# Mutations in a nanobody against a bacterial HTH araC/xylS-type domain-containing protein

Target sequence: MDGIAIGTDVVGEGKGAGRHPDSKLDGQAPTPTSGLPQARLQRVTQHIQSNLHRGLPLAELSAVVNMSPYHFARLFKRSTSVPPHRFVVRQRIDAAATLLTDPEWSIQAIAKAVGFRRASHFTNTFRRITGATPSVYRNRRRGK

Starting nanobody sequence: EVQLVESGGGLVQAGGSLRLSCVASGIEFNQVAMAWYRQPPGNERDWVATIVGYLKIYADSVKGRFTVSRDNAKNTLYLQMNSLEPEDTATYYCWDPERRIWGQGTLVTVSS

The two are predicted to dock like this:
């Protein structure tokens, strides 16, 4: 139930992120407050990066920075250009790519370690983001 | 030449603690995965812990007792080992998977 599942039975990422089309003109707010303050952004991104192995529901992330889930998701997207759930997936795939350099780790073990419940979902997501399956990615980095 | 040098091993009684260090020379440390492995006497190397950025991953046998960390300014990887058990007796190695380099190892002996 917990973990990376994007979509149906997943983290409490309802429709709170970014239904607002955001082509705003830049002349309105000259200061850096259009997204999360930097200290809060750092706290929540470190929390995400430290906890990739398990589910990270929106309510938990917003509580790290003491905000409501909807407000947090909107400001996070402004700061990072992606909603929180996509940021989490990106971080998981980046960590997995690094773990693939260690031949002692099976693809299945890597998927579990970075928070995927199903190896097939991990493989598909990894290919979508990196352009190669985990196996092909590993072989290209080692075969050279 | 690039080297990994472990230290901090020794003899300790069950329930005790040790902190292992692995110092990397000739490389910049801050961007790689690093891992700890151990080889019990007469057995193959077993994975202990891995650090990737802020992500710390542990073997089930050491969760809650061991903590991996690193200090990039000192090019040093650490393993804090608490609540040691006789089954933790092994030679401990740090591992750089990107460069495929093992350290020379440091012996930890846990007496009952």
């Amino acid at each position: 139930m917990d973990g990376i599942a994007i979509g149906t039975d997943v983290v409490g990422e309802g429709k709170g992120a970014g239904r607002h089309p955001d082509s705003k003109l830049d002349g309105q707010a000259p200061t850096p407050t259009s997204g999360l303050p930097q200290a809060r952004l750092q706290r929540v991104t470190q929390h995400i990066q430290s906890n990739l192995h398990r589910g990270l529901p929106l309510a938990e992330l917003s509580a790290v920075v003491n905000m409501s889930p909807y407000h947090f998701a909107r400001l996070f997207k402004r700061s990072t250009s992606v909603p929180p759930h996509r940021f989490v997936v990106r971080q998981r795939i980046d960590a997995a790519a690094t773990l693939l350099t260690d031949p002692e780790w099976s693809i299945q073990a890597i998927a579990k370690a970075v928070g995927f419940r199903r190896a097939s979902h991990f493989t598909n997501t990894f290919r979508r983001i990196t352009g190669a399956t985990p196996s092909v990615y590993r072989n290209r980095r080692r075969g050279k | 030449e690039v080297q990994l040098v472990e230290s901090g091993g020794g003899l300790v009684q069950a329930g005790g603690s040790l902190r292992l260090s692995c110092v990397a020379s000739g490389i910049e440390f801050n961007q790689v995965a690093m891992a700890w492995y151990r080889q019990p006497p007469g057995n193959e190397r077993d994975w202990v812990a891995t650090i990737v950025g802020y992500l710390k991953i542990y073997a089930d046998s050491v969760k809650g007792r061991f903590t991996v960390s690193r200090d990039n300014a000192k090019n040093t990887l650490y393993l804090q080992m608490n609540s040691l058990e006789p089954e933790d007796t092994a030679t401990y190695y740090c591992w750089d998977p990107e460069r495929r380099i093992w350290g020379q190892g440091t012996l930890v002996t846990v007496s009952s």

The site combined a largely hydrophobic target patch (Ala95, Thr98, Leu99, Trp105 and Ala113) with more polar flanks. The nanobody's CDR2 covered the patch and reached the helix bearing target Gln46 and Gln49, while CDR3 faced target Asp102, Arg141 and Arg142. Residues are numbered sequentially along each chain, without an antibody scheme.

Structures and binding effects alike were predicted, not measured, and may be mistaken. Each step mutated the best design so far, called the working design.

## Aspartate in place of Glu98

The first step shortened binder Glu98, which formed a salt bridge with target Arg141, to aspartate. The predicted strength of binding shrank, and Glu98 stayed. No reliable pose emerged, but the shorter acid may have kept the cost of a charge while losing its reach.

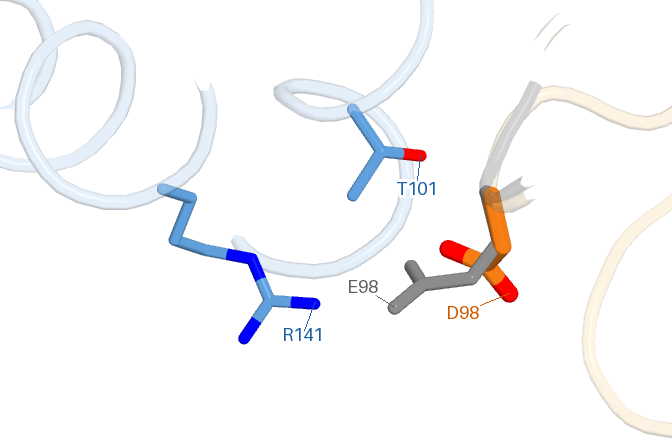
Aspartate (orange) in place of Glu98 (gray), overlaid on the earlier pose near target Thr101 and Arg141 (blue). Only one of the repeated predictions is pictured each time, with dashes for its possible hydrogen bonds; some don't hold up in repeat predictions, and the text doesn't count them.

## Tyrosine in place of Pro97

Binder Pro97, which rested against target Asp102, became tyrosine. The mutant's modelled target binding was diminished, and it was dropped. Its placement was uncertain; the large ring may have crowded the site, or the loop may have needed proline's rigidity.

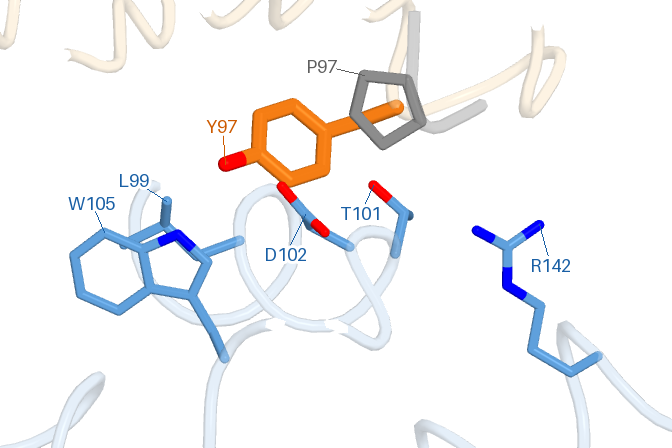
Tyrosine in place of Pro97, overlaid on the earlier pose near target Thr101, Asp102 and Trp105.

## Tyrosine in place of Leu55, valine in place of Glu98

Tyrosine replaced binder Leu55, which touched target Leu52, and valine replaced the salt-bridging Glu98. This binder was a weaker predicted hit than the working design and was set aside. It could not be placed reliably, and either the added bulk or the lost polar group could have been responsible.

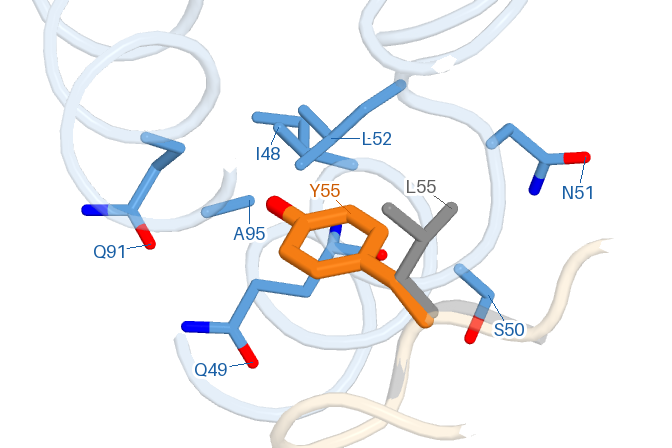
Tyrosine in place of Leu55, overlaid on the earlier pose near target Gln49, Leu52 and Ala95.

## Alanine in place of Thr50, arginine in place of Tyr54

Binder Thr50, which grazed target Leu99 and Trp105, became alanine. Binder Tyr54, which lay against target Gln46 and Gln49 and hydrogen-bonded to the former, became arginine. The computed verdict was an impaired binder, and neither mutation was kept. No dependable pose resulted; a flexible cation may have replaced the ring poorly, though the two effects were not separated.

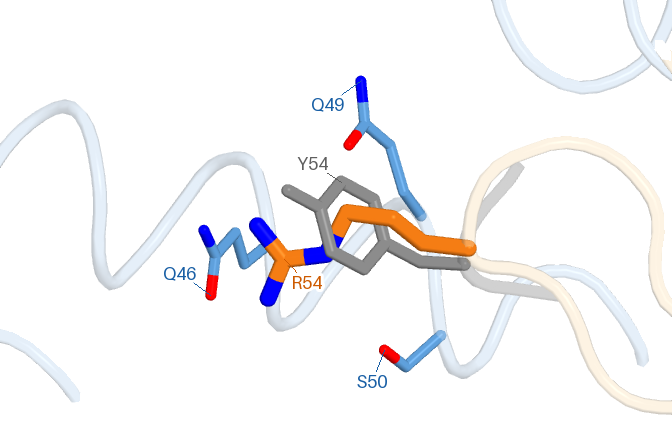
Arginine in place of Tyr54, overlaid on the earlier pose near target Gln46, Gln49 and Ser50.

## Phenylalanine in place of Trp95

Binder Trp95, hydrogen-bonded to target Asp102, became phenylalanine. Predicted binding to the target was higher, and this variant became the working design. Phe95 lacked the hydrogen bond and only brushed Asp102, so the contacts did not explain the gain. Perhaps the smaller ring was easier to accommodate.

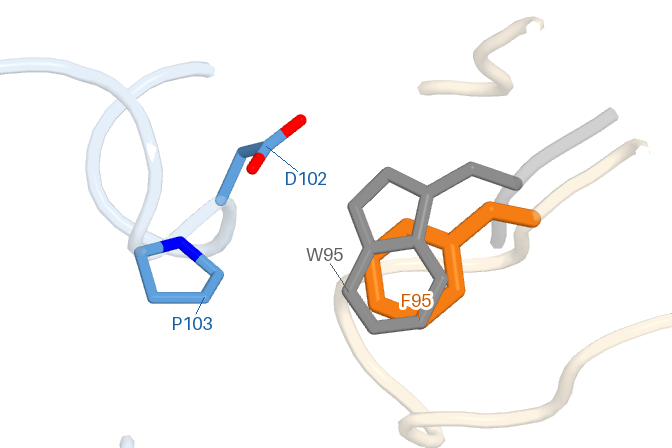
Phenylalanine in place of Trp95, with target Asp102 and Pro103.

## Leucine in place of Val52, arginine in place of Tyr54

Leucine replaced binder Val52, nestled among target Ala95, Thr98 and Leu99, and arginine replaced binder Tyr54, now against target Gln46, Gln49 and Ser50. The expected strength of binding shrank sharply, and both mutations were discarded. The pose was unresolved. Leucine may have overfilled a tight space, although arginine, present in both losing pairs at position 54, was also suspect.

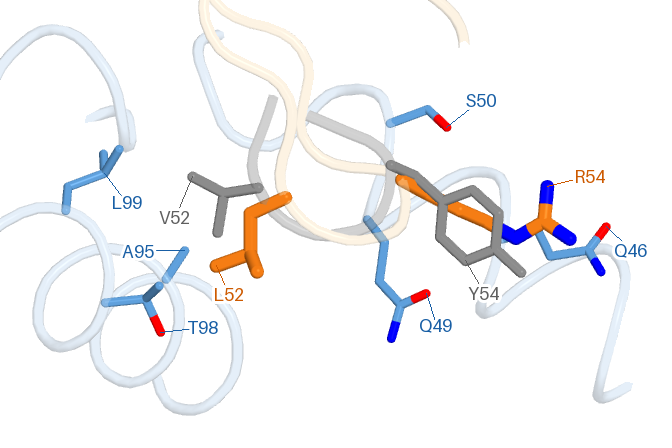
Arginine in place of Tyr54 and leucine in place of Val52, with target Gln46, Gln49, Thr98 and Leu99.

## Phenylalanine in place of Ile57

Binder Ile57, in contact with target Leu99, Trp105 and Ala113, became phenylalanine. The mutant's predicted target binding was greatly diminished, so Ile57 remained. No trustworthy pose was found, but a broad, rigid ring plausibly fitted this patch poorly despite being hydrophobic.

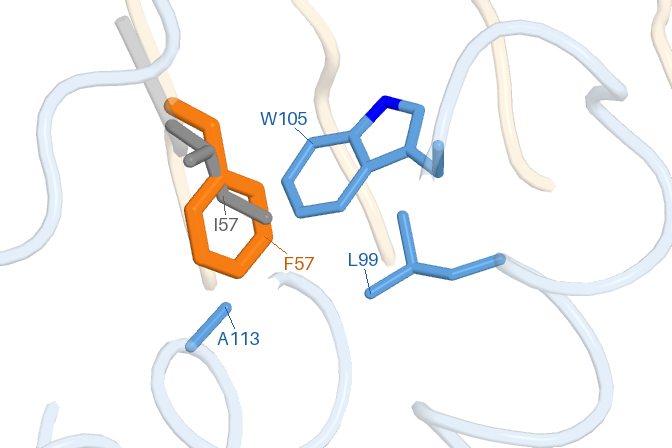
Phenylalanine in place of Ile57, with target Leu99, Trp105 and Ala113.

## Alanine in place of Tyr54, valine in place of Ile57

Binder Tyr54, on the target's Gln46 helix, was trimmed to alanine, and binder Ile57, on the hydrophobic patch, to valine. The result was a far weaker computed hit than the working design and was not retained. It had no well-defined pose; together, the truncations probably removed too much contact surface.

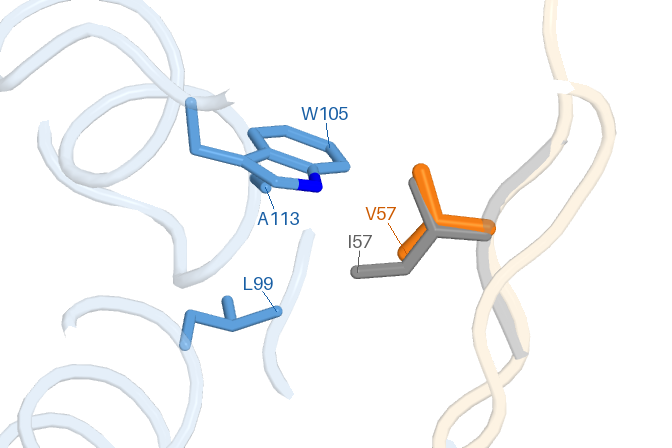
Valine in place of Ile57, overlaid on the earlier pose near target Leu99, Trp105 and Ala113.

## Leucine in place of Tyr54, glutamine in place of Glu98

Leucine replaced binder Tyr54, the hydrogen-bond partner of target Gln46, and glutamine replaced binder Glu98, the salt-bridge partner of target Arg141. The predicted verdict was a much improved binder, and both mutations joined Phe95 in the working design.

Leu54 still lay against target Gln46, Gln49 and Ser50, without the hydrogen bond, while Gln98 settled against target Thr101. Leucine may have matched the helix surface better, and glutamine kept glutamate's length without a charge to desolvate. Neither was tested alone, so the credit belonged to the pair.

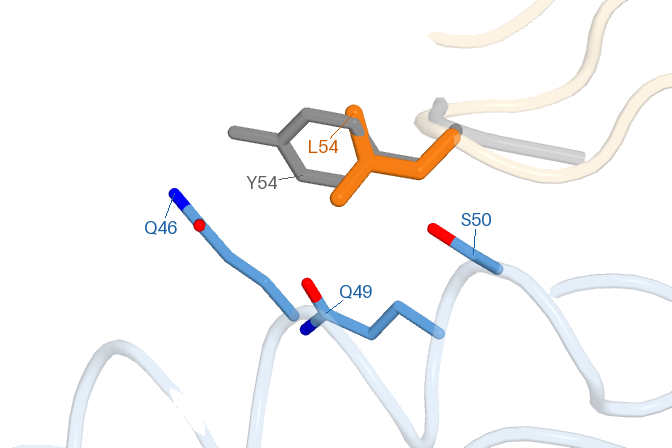
Leucine in place of Tyr54, with target Gln46, Gln49 and Ser50.

## Glutamine in place of Val32

In the binder's CDR1, Val32, which leaned on target Thr98, became glutamine. Modelled binding to the target was lower, and valine stayed. Gln32 scarcely met Thr98, suggesting that a compact nonpolar group suited the threonine better than a long polar one.

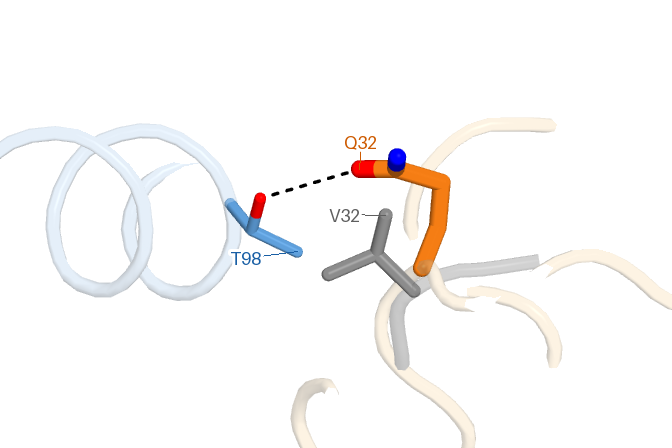
Glutamine in place of Val32, with target Thr98.

## Isoleucine in place of Thr50, tyrosine in place of Phe95

Binder Thr50, at the fringe of target Leu99 and Trp105, became isoleucine, and binder Phe95, lightly touching target Asp102, became tyrosine. The predicted strength of binding shrank greatly, and the pair was dropped. Ile50 packed against Leu99 and Trp105, while Tyr95 skimmed target Asp102 and Pro103. Added contact thus did not ensure a gain; crowding or a poorly accommodated hydroxyl may have outweighed it.

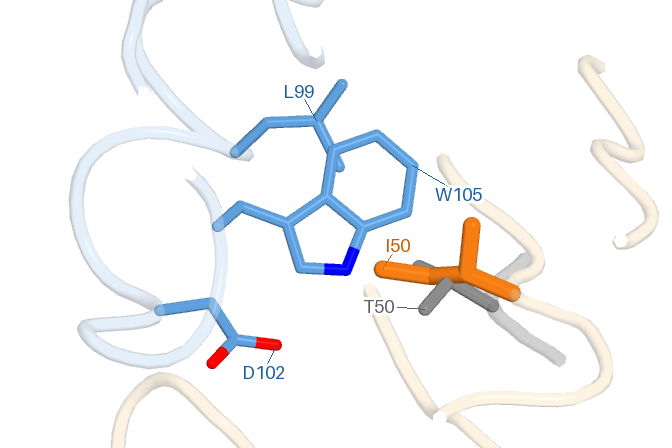
Isoleucine in place of Thr50, with target Leu99, Asp102 and Trp105.

## Threonine in place of Ala33, isoleucine in place of Leu55

Threonine replaced binder Ala33, which just reached target Thr98, and isoleucine replaced binder Leu55, beside target Leu52. The mutant's computed target binding was severely diminished, and it was rejected. Its pose was uncertain, but both mutations added branching next to the backbone, for which either position may have lacked room.

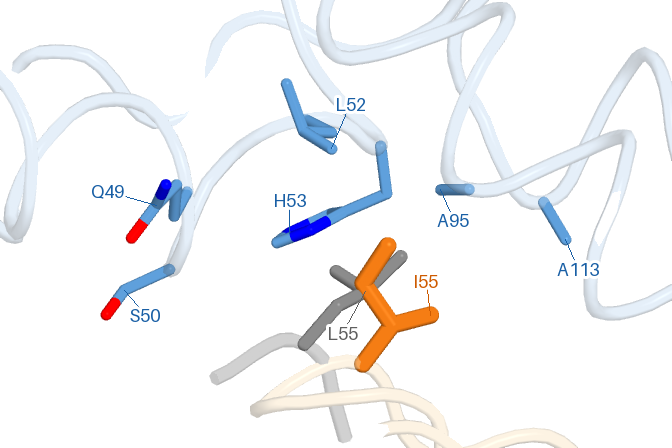
Isoleucine in place of Leu55, with target Leu52, His53 and Ala95.

## Leucine in place of Ile57

Binder Ile57, against target Leu99, Trp105 and Ala113, became its isomer leucine. This binder was a stronger predicted hit than the working design and succeeded it. Leu57 touched the same residues, so the gain presumably came from a finer fit once the branch moved outward.

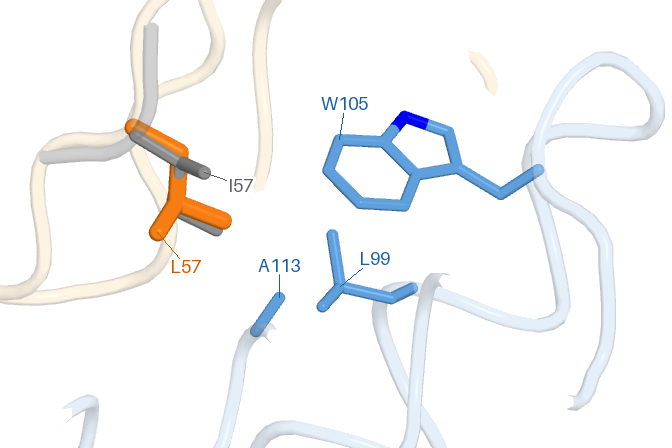
Leucine in place of Ile57, with target Leu99, Trp105 and Ala113.

## Phenylalanine in place of Leu57

The binder's new Leu57, on that same patch, became phenylalanine. The modelled verdict was a heavily impaired binder, and leucine was kept. Phe57 still met target Leu99, Trp105 and Ala113, but binder Phe95 lost the packing it had by then gained against target Asp102, and binder Gln98 lost its packing against target Thr101. The ring may have shifted the nanobody enough to loosen CDR3.

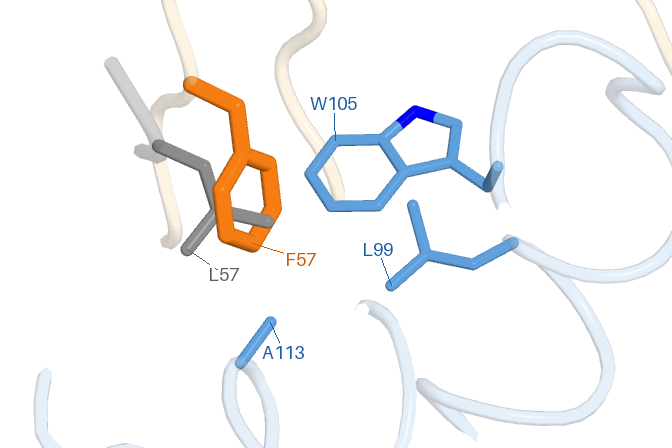
Phenylalanine in place of Leu57, with target Leu99, Trp105 and Ala113.

## Asparagine in place of Val52, isoleucine in place of Leu54

Binder Val52, among target Ala95, Thr98 and Leu99, became asparagine, and binder Leu54, along target Gln46, Gln49 and Ser50, became isoleucine. Expected binding to the target was far lower, and the working design stood. No reliable pose was available; an amide on a nonpolar surface was a plausible cause, though isoleucine's shape could also have mattered.

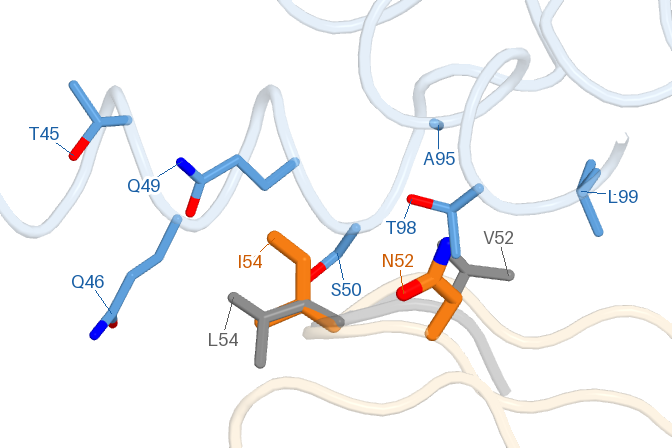
Isoleucine in place of Leu54 and asparagine in place of Val52, overlaid on the earlier pose near target Gln46, Gln49, Thr98 and Leu99.

## The final design and the target's preferences

The best design carried Leu54, Leu57, Phe95 and Gln98, and was predicted to bind far better than the starting nanobody, with a confidently modelled interface.

Final sequence: EVQLVESGGGLVQAGGSLRLSCVASGIEFNQVAMAWYRQPPGNERDWVATIVGLLKLYADSVKGRFTVSRDNAKNTLYLQMNSLEPEDTATYYCFDPQRRIWGQGTLVTVSS

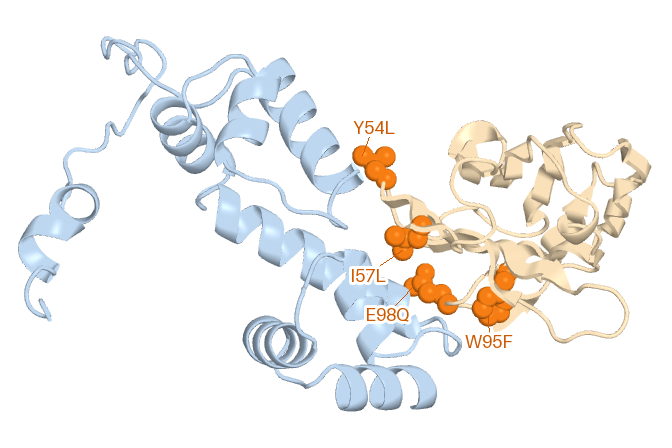
The final complex, with the target pale blue, the binder pale orange and the mutated side chains as orange spheres.

The predictions favored medium-sized aliphatic side chains across the binder's CDR2: Val52 on target Ala95, Thr98 and Leu99; Leu54 along the target's Gln46 helix; Leu55 on target Leu52 and His53; and Leu57 on target Leu99, Trp105 and Ala113. Around target Thr101 and Asp102, they favored the binder's uncharged Phe95, Pro97 and Gln98, with compact Val32 against target Thr98.

Binder Tyr37 hydrogen-bonded to target Asp102, binder Trp47 met target Trp105, and binder Arg100 lay against the like-charged target Arg142. None was mutated, so their importance remained untested.

The predictions disfavored phenylalanine at binder position 57, tyrosine at 97, aspartate at 98 and glutamine at 32. Larger or polar residues at 52, and arginine or alanine at 54, also fared poorly, though only in paired mutations. Overall, close shape matching appeared to matter more than preserving every hydrogen bond or salt bridge.